Side-chain swaps in an antibody Fv against a CFEM domain

The antibody covered a mostly helical surface on a CFEM domain-containing protein from Hypocreomycetidae fungi, a patch mixing hydrophobic, polar and charged side chains. Nothing here rests on binding measurements: every structure and outcome was predicted.

Target: MHLTAAIVAFCAIAVSAQDLGGLPECAKPCFIDNFPKSGCSNPNDYSCLCQSKNYIEAVTGCVVQKCQGTDLLDARQWAAEKCKAAGHPI

Starting Fv: VH: EVQLQQSGPELVKPGASVKVSCKASGYTFTKYDIYWVKQSHGKSLEWIGYIIPKFGIPSYNQKFKGKATLTVDKSSSTAFMHLNSLTSEDSAVYYCARARNIYNPSLDYWGQGTSVTVSS VL: DIVLTQSPASLAVSLGQRATISCKASQSLQHKDYTFLNWYQQKPGQPPKLLIYAASYRESAIPARFSGSGSGTDFTLNIHPVQEEDAATYYCQQFKHGPWTFGGGTKLEIK

This is the structural model for those sequences.
């Protein structure tokens, strides 16, 4: 009986960084850290992200907690514009 | 026509709690944030917090965190503010108001106000 | 917190004259292309009513005798000609920096 070694090859796939240009700094961790809740494979696929209720709610709650004043308004406007441009207005 | 109808006056003792309601009509409730504002007798207006009705997510003035709790019931188009552990300093008229939008923020429609009187 | 200082605290103006109300912010209320300053009118026993948004834009159904002006930190509400129904307290309010704050109010009386 031959001893068979099972080799599990893990391919390290470089995941593209989420493009958050124009988003206030206080809001950036909200989008990045909650991405795993989206169920999406690409962090720049706003067609997918904007249909994920879990992602939208988690990001909104985070932004409301982490941002204030015009940063909060700018973050909410940024998200609304991204989702509108993706054909899935929030 | 847009209306925000608030619940009636409250006369309560120190240490009690109250829940103020704000029923919206004449517009899509989930499209507009609801703000809560306090006006003590002889004093200016103070922002308490707001709530995003679509998600039920509130934001508070730090001064009122722990005092006020904001909620919504989307099915009845009603916003609520719960005030706990009332003292005489909480005696005021409380307003709900609708925010126009995130691009052009202003409080374009107001409820009639709810008087809360805390007496011993 | 952004402090909004209104002056005068009260004024009395004859019918048909001009009322001028000042609001001074402790920091600029400008952000991008928008000025985060609103004006409200409050009559006794009534809620506040939005008059002016973005410093100078009249809210729908507000008469042309109400006008707002100013930029940065210095803002003015003008009422001309003053009418009997304009007796009220007027508040400026900012939406730029949390917590959102109101001015102390200016009471307008008709002589």
């Amino acid at each position: 009986m031959h001893l068979t070694a099972a080799i599990v090859a893990f391919c390290a796939i470089a995941v593209s960084a989420q493009d958050l240009g124009g988003l206030p700094e206080c809001a950036k961790p909200c989008f990045i850290d909650n991405f795993p809740k989206s169920g999406c494979s690409n962090p720049n696929d706003y067609s997918c992200l904007c249909q994920s209720k879990n992602y939208i709610e988690a990001v909104t709650g985070c932004v409301v907690q982490k941002c204030q004043g015009t940063d909060l308004l700018d973050a909410r406007q940024w998200a609304a514009e991204k989702c509108k441009a993706a054909g899935h207005p929030i | 026509e847009v209306q925000l109808q608030q619940s009636g006056p409250e006369l309560v003792k120190p240490g009690a709690s109250v829940k103020v309601s704000c029923k919206a009509s004449g517009y899509t409730f989930t499209k507009y944030d609801i703000y809560w504002v306090k006006q003590s007798h002889g004093k200016s207006l103070e922002w308490i917090g707001y709530i995003i009705p679509k998600f039920g997510i509130p934001s508070y003035n730090q001064k009122f965190k722990g005092k006020a709790t904001l909620t919504v019931d989307k099915s009845s188009s009603t916003a609520f503010m719960h005030l706990n552990s009332l003292t005489s300093e909480d005696s005021a008229v409380y307003y709900c108001a609708r925010a126009r939008n995130i691009y052009n923020p202003s409080l374009d429609y107001w409820g009639q106000g709810t008087s809360v009187t805390v007496s011993s | 917190d952004i402090v909004l200082t209104q002056s005068p605290a009260s004024l009395a103006v004859s019918l048909g004259q001009r009322a001028t109300i000042s609001c001074k912010a402790s920091q600029s209320l400008q952000h991008k292309d928008y000025t985060f300053l609103n004006w409200y009118q409050q009559k006794p026993g009534q809620p506040p009513k939005l008059l002016i948004y973005a410093a100078s834009y009249r809210e729908s159904a507000i008469p042309a005798r109400f006008s707002g002006s100013g930029s940065g930190t210095d803002f003015t509400l003008n009422i001309h000609p003053v009418q009997e129904e304009d007796a009220a307290t007027y508040y400026c309010q900012q939406f730029k920096h949390g917590p959102w704050t109101f001015g102390g109010g200016t009471k307008l009386e008709i002589k």

Numbering is sequential along each chain, and antibody residues are marked VH or VL. Each mutant was made from the running best and compared with it.

1. VH F55S made the antibody much less likely to bind, by the model. The phenylalanine in CDR-H2 had lain against target I56, E57 and T60, whereas serine only grazed T60. A small polar group probably left this stretch of helix uncovered.

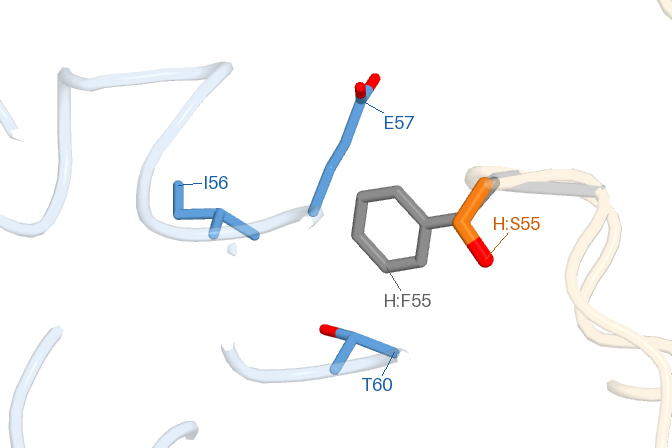
VH F55S beside target I56, E57 and T60, with the old side chain gray, the new one orange and the target blue. Throughout, dashed lines are the polar contacts of just the one model drawn; the text goes by what most predictions agree on, which may be fewer bonds.

2. With VH I52W, the predicted chance of binding fell steeply. This CDR-H2 isoleucine had rested against target R76, and the mutant could not be placed with confidence. The indole may have been too bulky for the space.

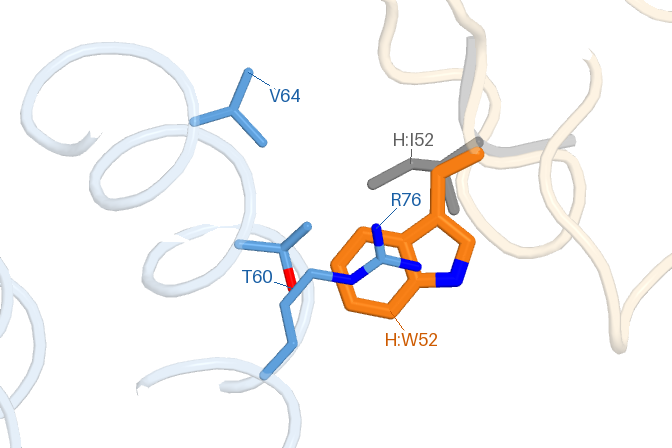
VH I52W with target T60, V64 and R76.

3. The model rated VL F95W, in CDR-L3, far less likely to bind. Phenylalanine had only brushed target L73, and tryptophan gave no reliable pose. Losing so light a contact explains little, so crowding by the larger ring is a plausible guess.

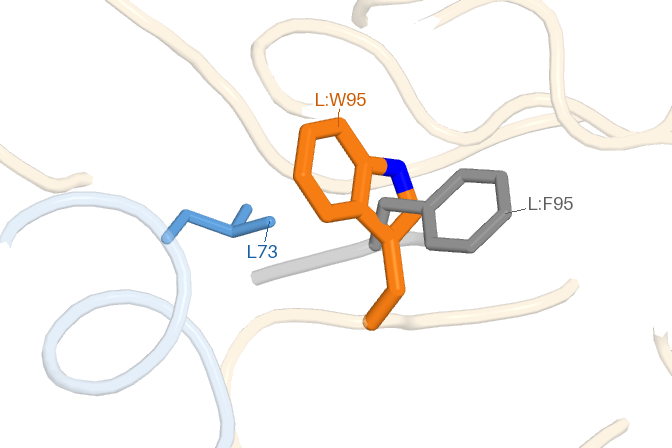
VL F95W with target L73.

4. VL K32S also left binding much less likely in the model. The CDR-L1 lysine had formed a salt bridge with target D74, and the mutant's placement was uncertain. Serine has neither the charge nor the reach of lysine, which suggests that the pairing helped anchor the antibody.

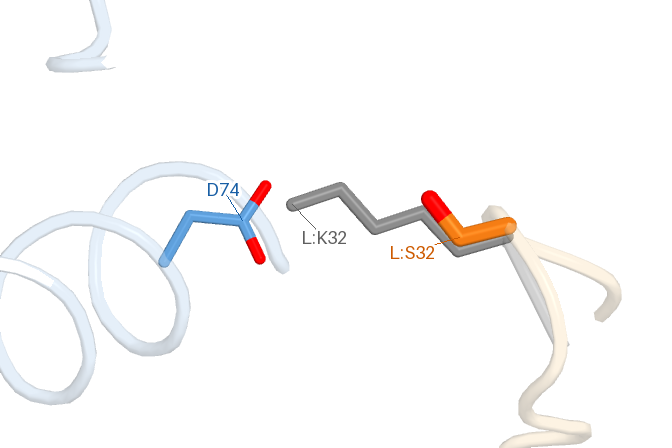
VL K32S with target D74.

5. VH I57L was less likely to bind, by the model, though the drop was milder. Isoleucine in CDR-H2 had covered target T60, G61 and V64, and leucine kept T60 and G61 but lost V64. Since the two are isomers, the position of the branch seemed to matter.

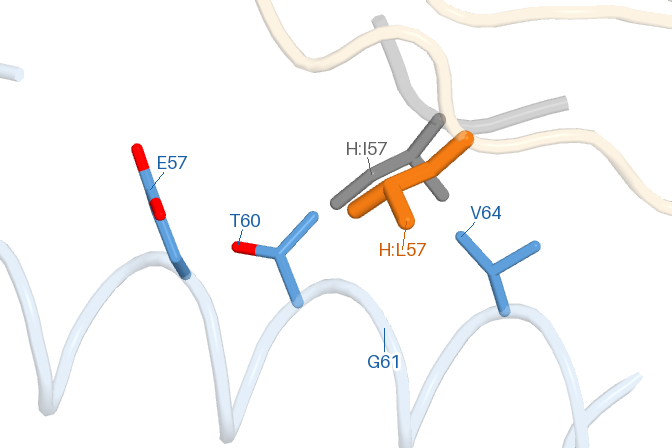
VH I57L with target E57, T60, G61 and V64.

6. For VH Y103T, in CDR-H3, the modelled likelihood of binding dropped sharply. Threonine touched target Q77, as tyrosine had, but neighbouring VH I102 lost its backbone hydrogen bond to that glutamine. The smaller residue may have supported the loop less well.

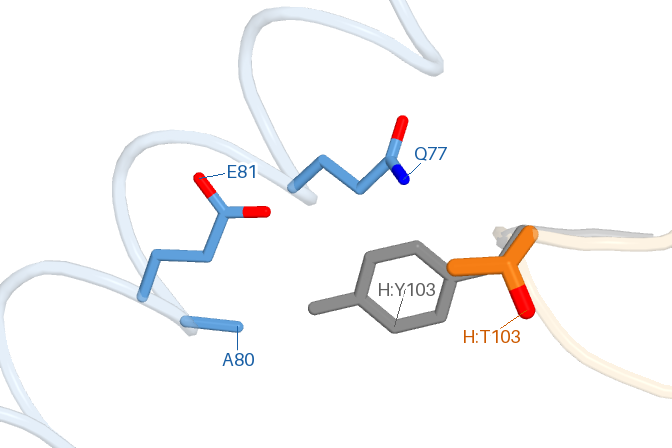
VH Y103T with target Q77, A80 and E81.

7. VH F55H came out far less likely to bind in the prediction. Histidine stayed against target E57 and T60 but, like serine, missed I56. Both results pointed to a need for a large nonpolar ring that could reach that isoleucine.

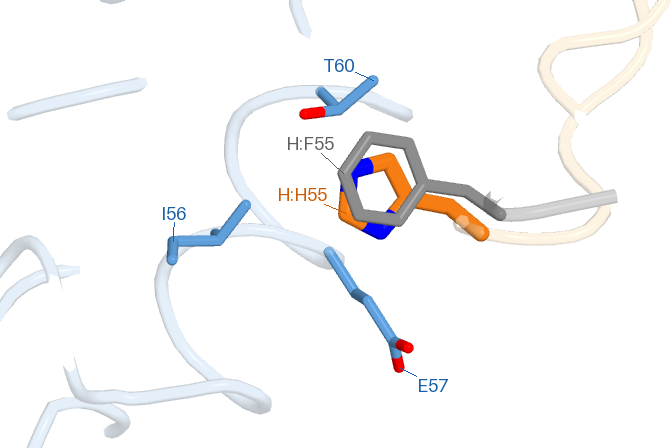
VH F55H with target I56, E57 and T60.

8. The model gave VL H31Q a much lower chance of binding. The CDR-L1 histidine had touched target T70 and D74 and hydrogen-bonded to D74, while glutamine kept only T70. Elsewhere, VH P105 met target L73 and VH I102 lost its backbone bond to target Q77. As with VL K32S, losing a partner for D74 was the likely cost.

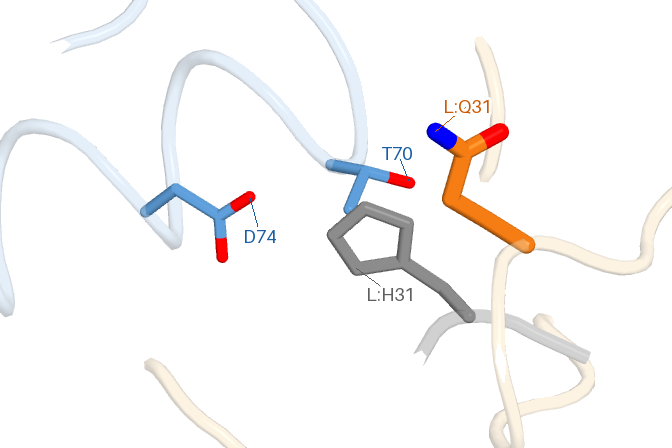
VL H31Q with target T70 and D74.

9. VH I102Q was about as likely to bind as the running best, by the model, and was not kept. Isoleucine had leaned on target R76 and Q77, with its backbone bonded to Q77. Glutamine gave up Q77 but touched and hydrogen-bonded to R76. VH Y103 and P105 gained target A80 and L73 respectively, while VH F55 and I57 lost target T60 and V64. Gains and losses apparently balanced.

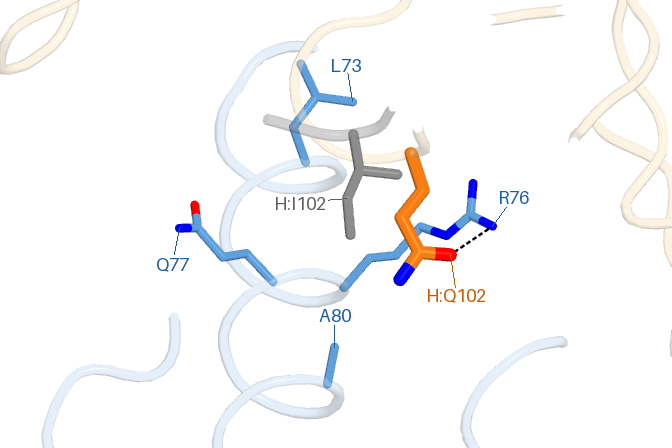
VH I102Q with target L73, R76, Q77 and A80.

10. VL Y34K was more likely to bind, by the model, and became the running best. Neither residue at this CDR-L1 position touched the target consistently. VH P105 gained target L73, while VH I102 lost its packing and backbone bond with target Q77. Added positive charge in the loop facing target D74 may have helped, but the contacts did not explain the gain.

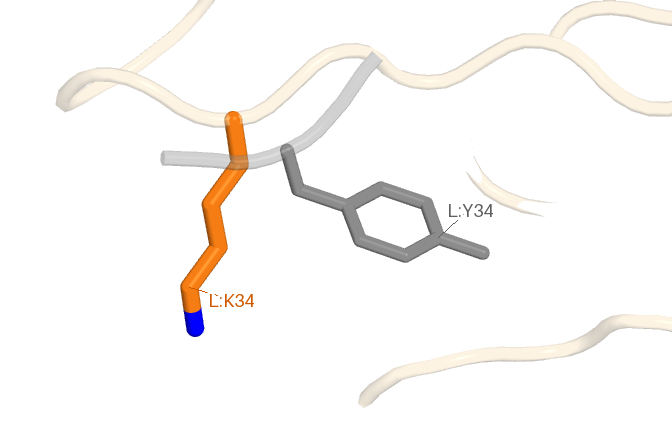
VL Y34K, with no target residue near enough to draw.

11. After VH D33Y, predicted binding was far less likely. The CDR-H1 aspartate had made a salt bridge with target R76, but tyrosine found no stable partner, and the pose shifted. VH Y50, I52 and F55 left target L72, R76 and I56 respectively. VH Y50 and I52 turned to target V64, and VH W47 met target Q68. The salt bridge had probably held the antibody in register.

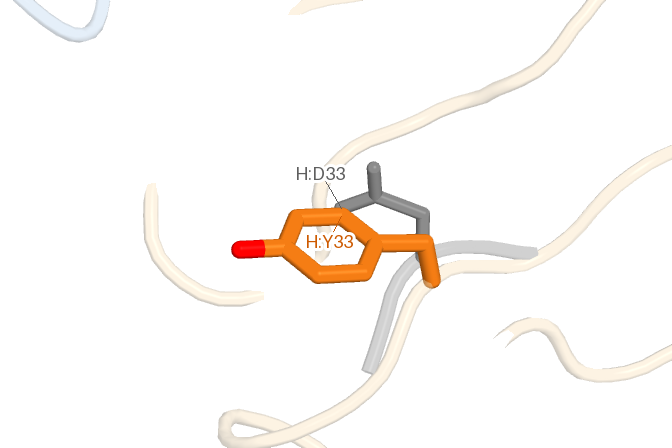
VH D33Y, with the old binder laid onto the new pose and no target residue near enough to draw.

12. VH Y103F greatly lowered the modelled chance of binding. The ring still lay on target Q77, VH I102 regained contact with that residue, and VL H97 reached target G69. Only a hydroxyl had been removed, and no hydrogen bond from it to the target had been seen, so the contacts left this loss unexplained.

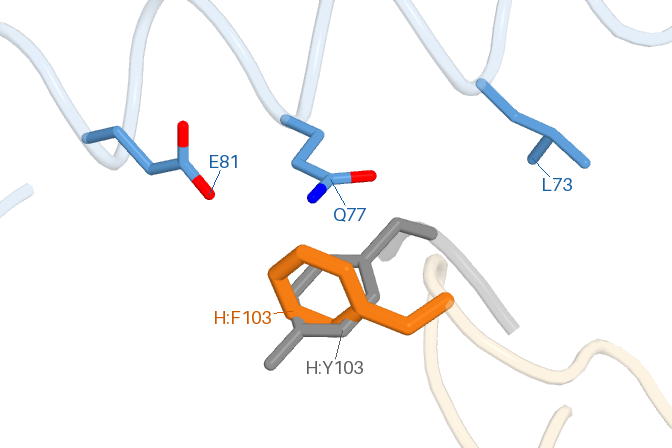
VH Y103F with target L73, Q77 and E81.

13. By the model, VH D33R was much less likely to bind. The salt bridge to target R76 gave way to no dependable pose at all. Arginine facing arginine would be expected to repel, but neutral tyrosine had also fared badly, so the missing acid was the common explanation.

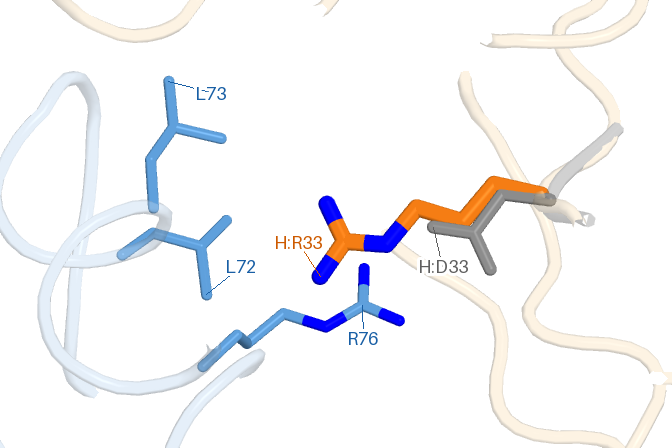
VH D33R laid onto the earlier design's pose, with target L72, L73 and R76.

14. VL F95Y left the predicted likelihood of binding essentially unchanged and was not carried forward. Phenylalanine by now sat against target L73, and tyrosine did the same. VH I102 recovered its packing and backbone bond with target Q77. There seemed to be room for a hydroxyl here, though not for tryptophan's second ring.

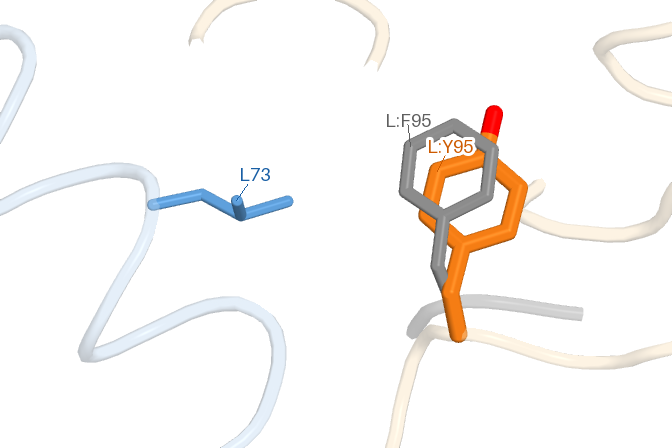
VL F95Y with target L73.

15. VH P58Y produced a mutant that the model judged far less likely to bind. The CDR-H2 proline had scarcely reached target V64, and the tyrosine made a backbone hydrogen bond to target Q65. The new bond did not account for the drop; perhaps proline's rigidity had shaped the loop.

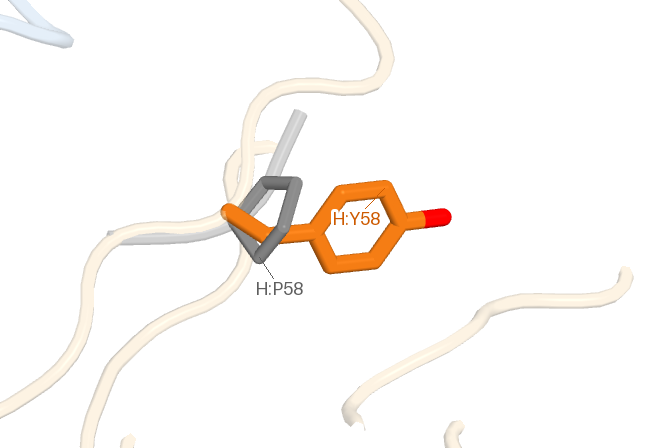
VH P58Y, with the old binder laid onto the new pose and no target residue near enough to draw.

16. VL K96R raised the modelled chance of binding and joined VL Y34K in the running best. The CDR-L3 lysine had lain against target T70, with a hydrogen bond between their backbones. Arginine kept both interactions and added a side-chain hydrogen bond to T70, while VH I102 regained its packing and backbone bond with target Q77. The guanidinium group plausibly improved the hold on T70 while preserving the charge.

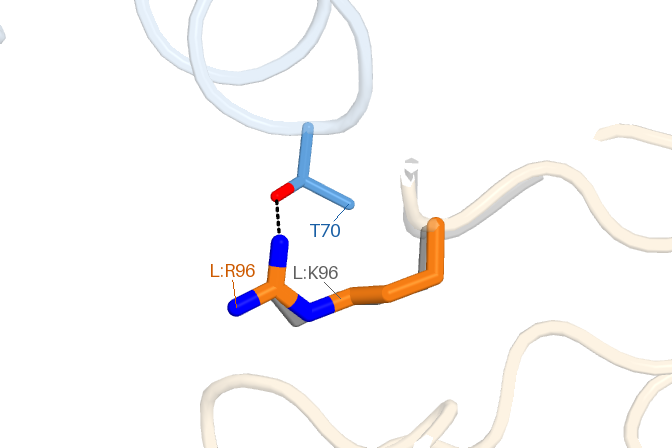
VL K96R with target T70.

17. VH Y103F, repeated on this new background, was again much less likely to bind, by the model. This time the ring moved from target Q77 to A80 and E81. VL R96 gained a further backbone bond to target T70, and VL W100 touched target L73, without making up the loss. Tyrosine's ring and hydroxyl both seemed to matter, although the hydroxyl's role stayed unclear.

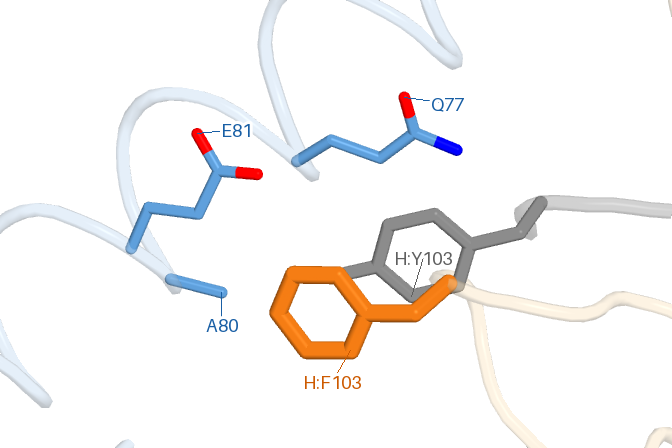
VH Y103F with target Q77, A80 and E81.

The best design carried VL Y34K and VL K96R. By the model, it was far more likely to bind than the starting antibody, and its interface was predicted with confidence.

Final Fv: VH: EVQLQQSGPELVKPGASVKVSCKASGYTFTKYDIYWVKQSHGKSLEWIGYIIPKFGIPSYNQKFKGKATLTVDKSSSTAFMHLNSLTSEDSAVYYCARARNIYNPSLDYWGQGTSVTVSS VL: DIVLTQSPASLAVSLGQRATISCKASQSLQHKDKTFLNWYQQKPGQPPKLLIYAASYRESAIPARFSGSGSGTDFTLNIHPVQEEDAATYYCQQFRHGPWTFGGGTKLEIK

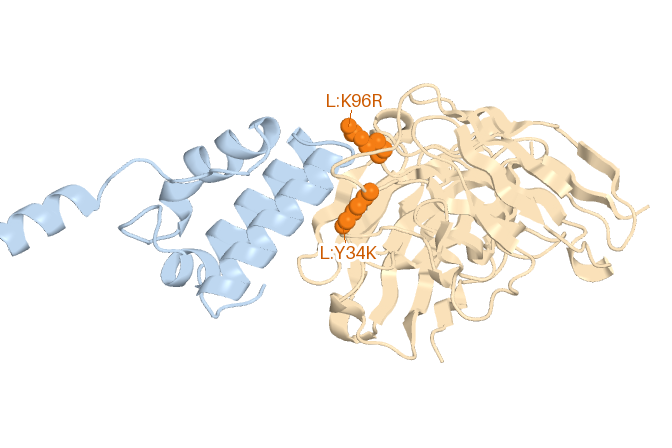
The whole final complex, with the target pale blue, the binder pale orange and the side chains that differ from the start as orange spheres.

The predictions favored complementary partners for the target's charges: an acid at VH 33 for R76, and lysine at VL 32 with histidine at VL 31 for D74. Arginine suited VL 96, against target T70. Lysine was preferred to tyrosine at VL 34, despite making no steady contact.

Around these polar anchors, the model favored closely fitted packing: phenylalanine at VH 55 on target I56, isoleucine at VH 57 on target T60, G61 and V64, isoleucine at VH 52 on target R76, and tyrosine at VH 103 on target Q77. VH 102 accepted isoleucine or glutamine, and VL 95 phenylalanine or tyrosine. The predictions argued against removing either salt bridge, putting tryptophan at VH 52 or VL 95, making VH 55 smaller and more polar, replacing VH P58 with tyrosine, or assuming that swaps as conservative as VH I57L and Y103F would be harmless.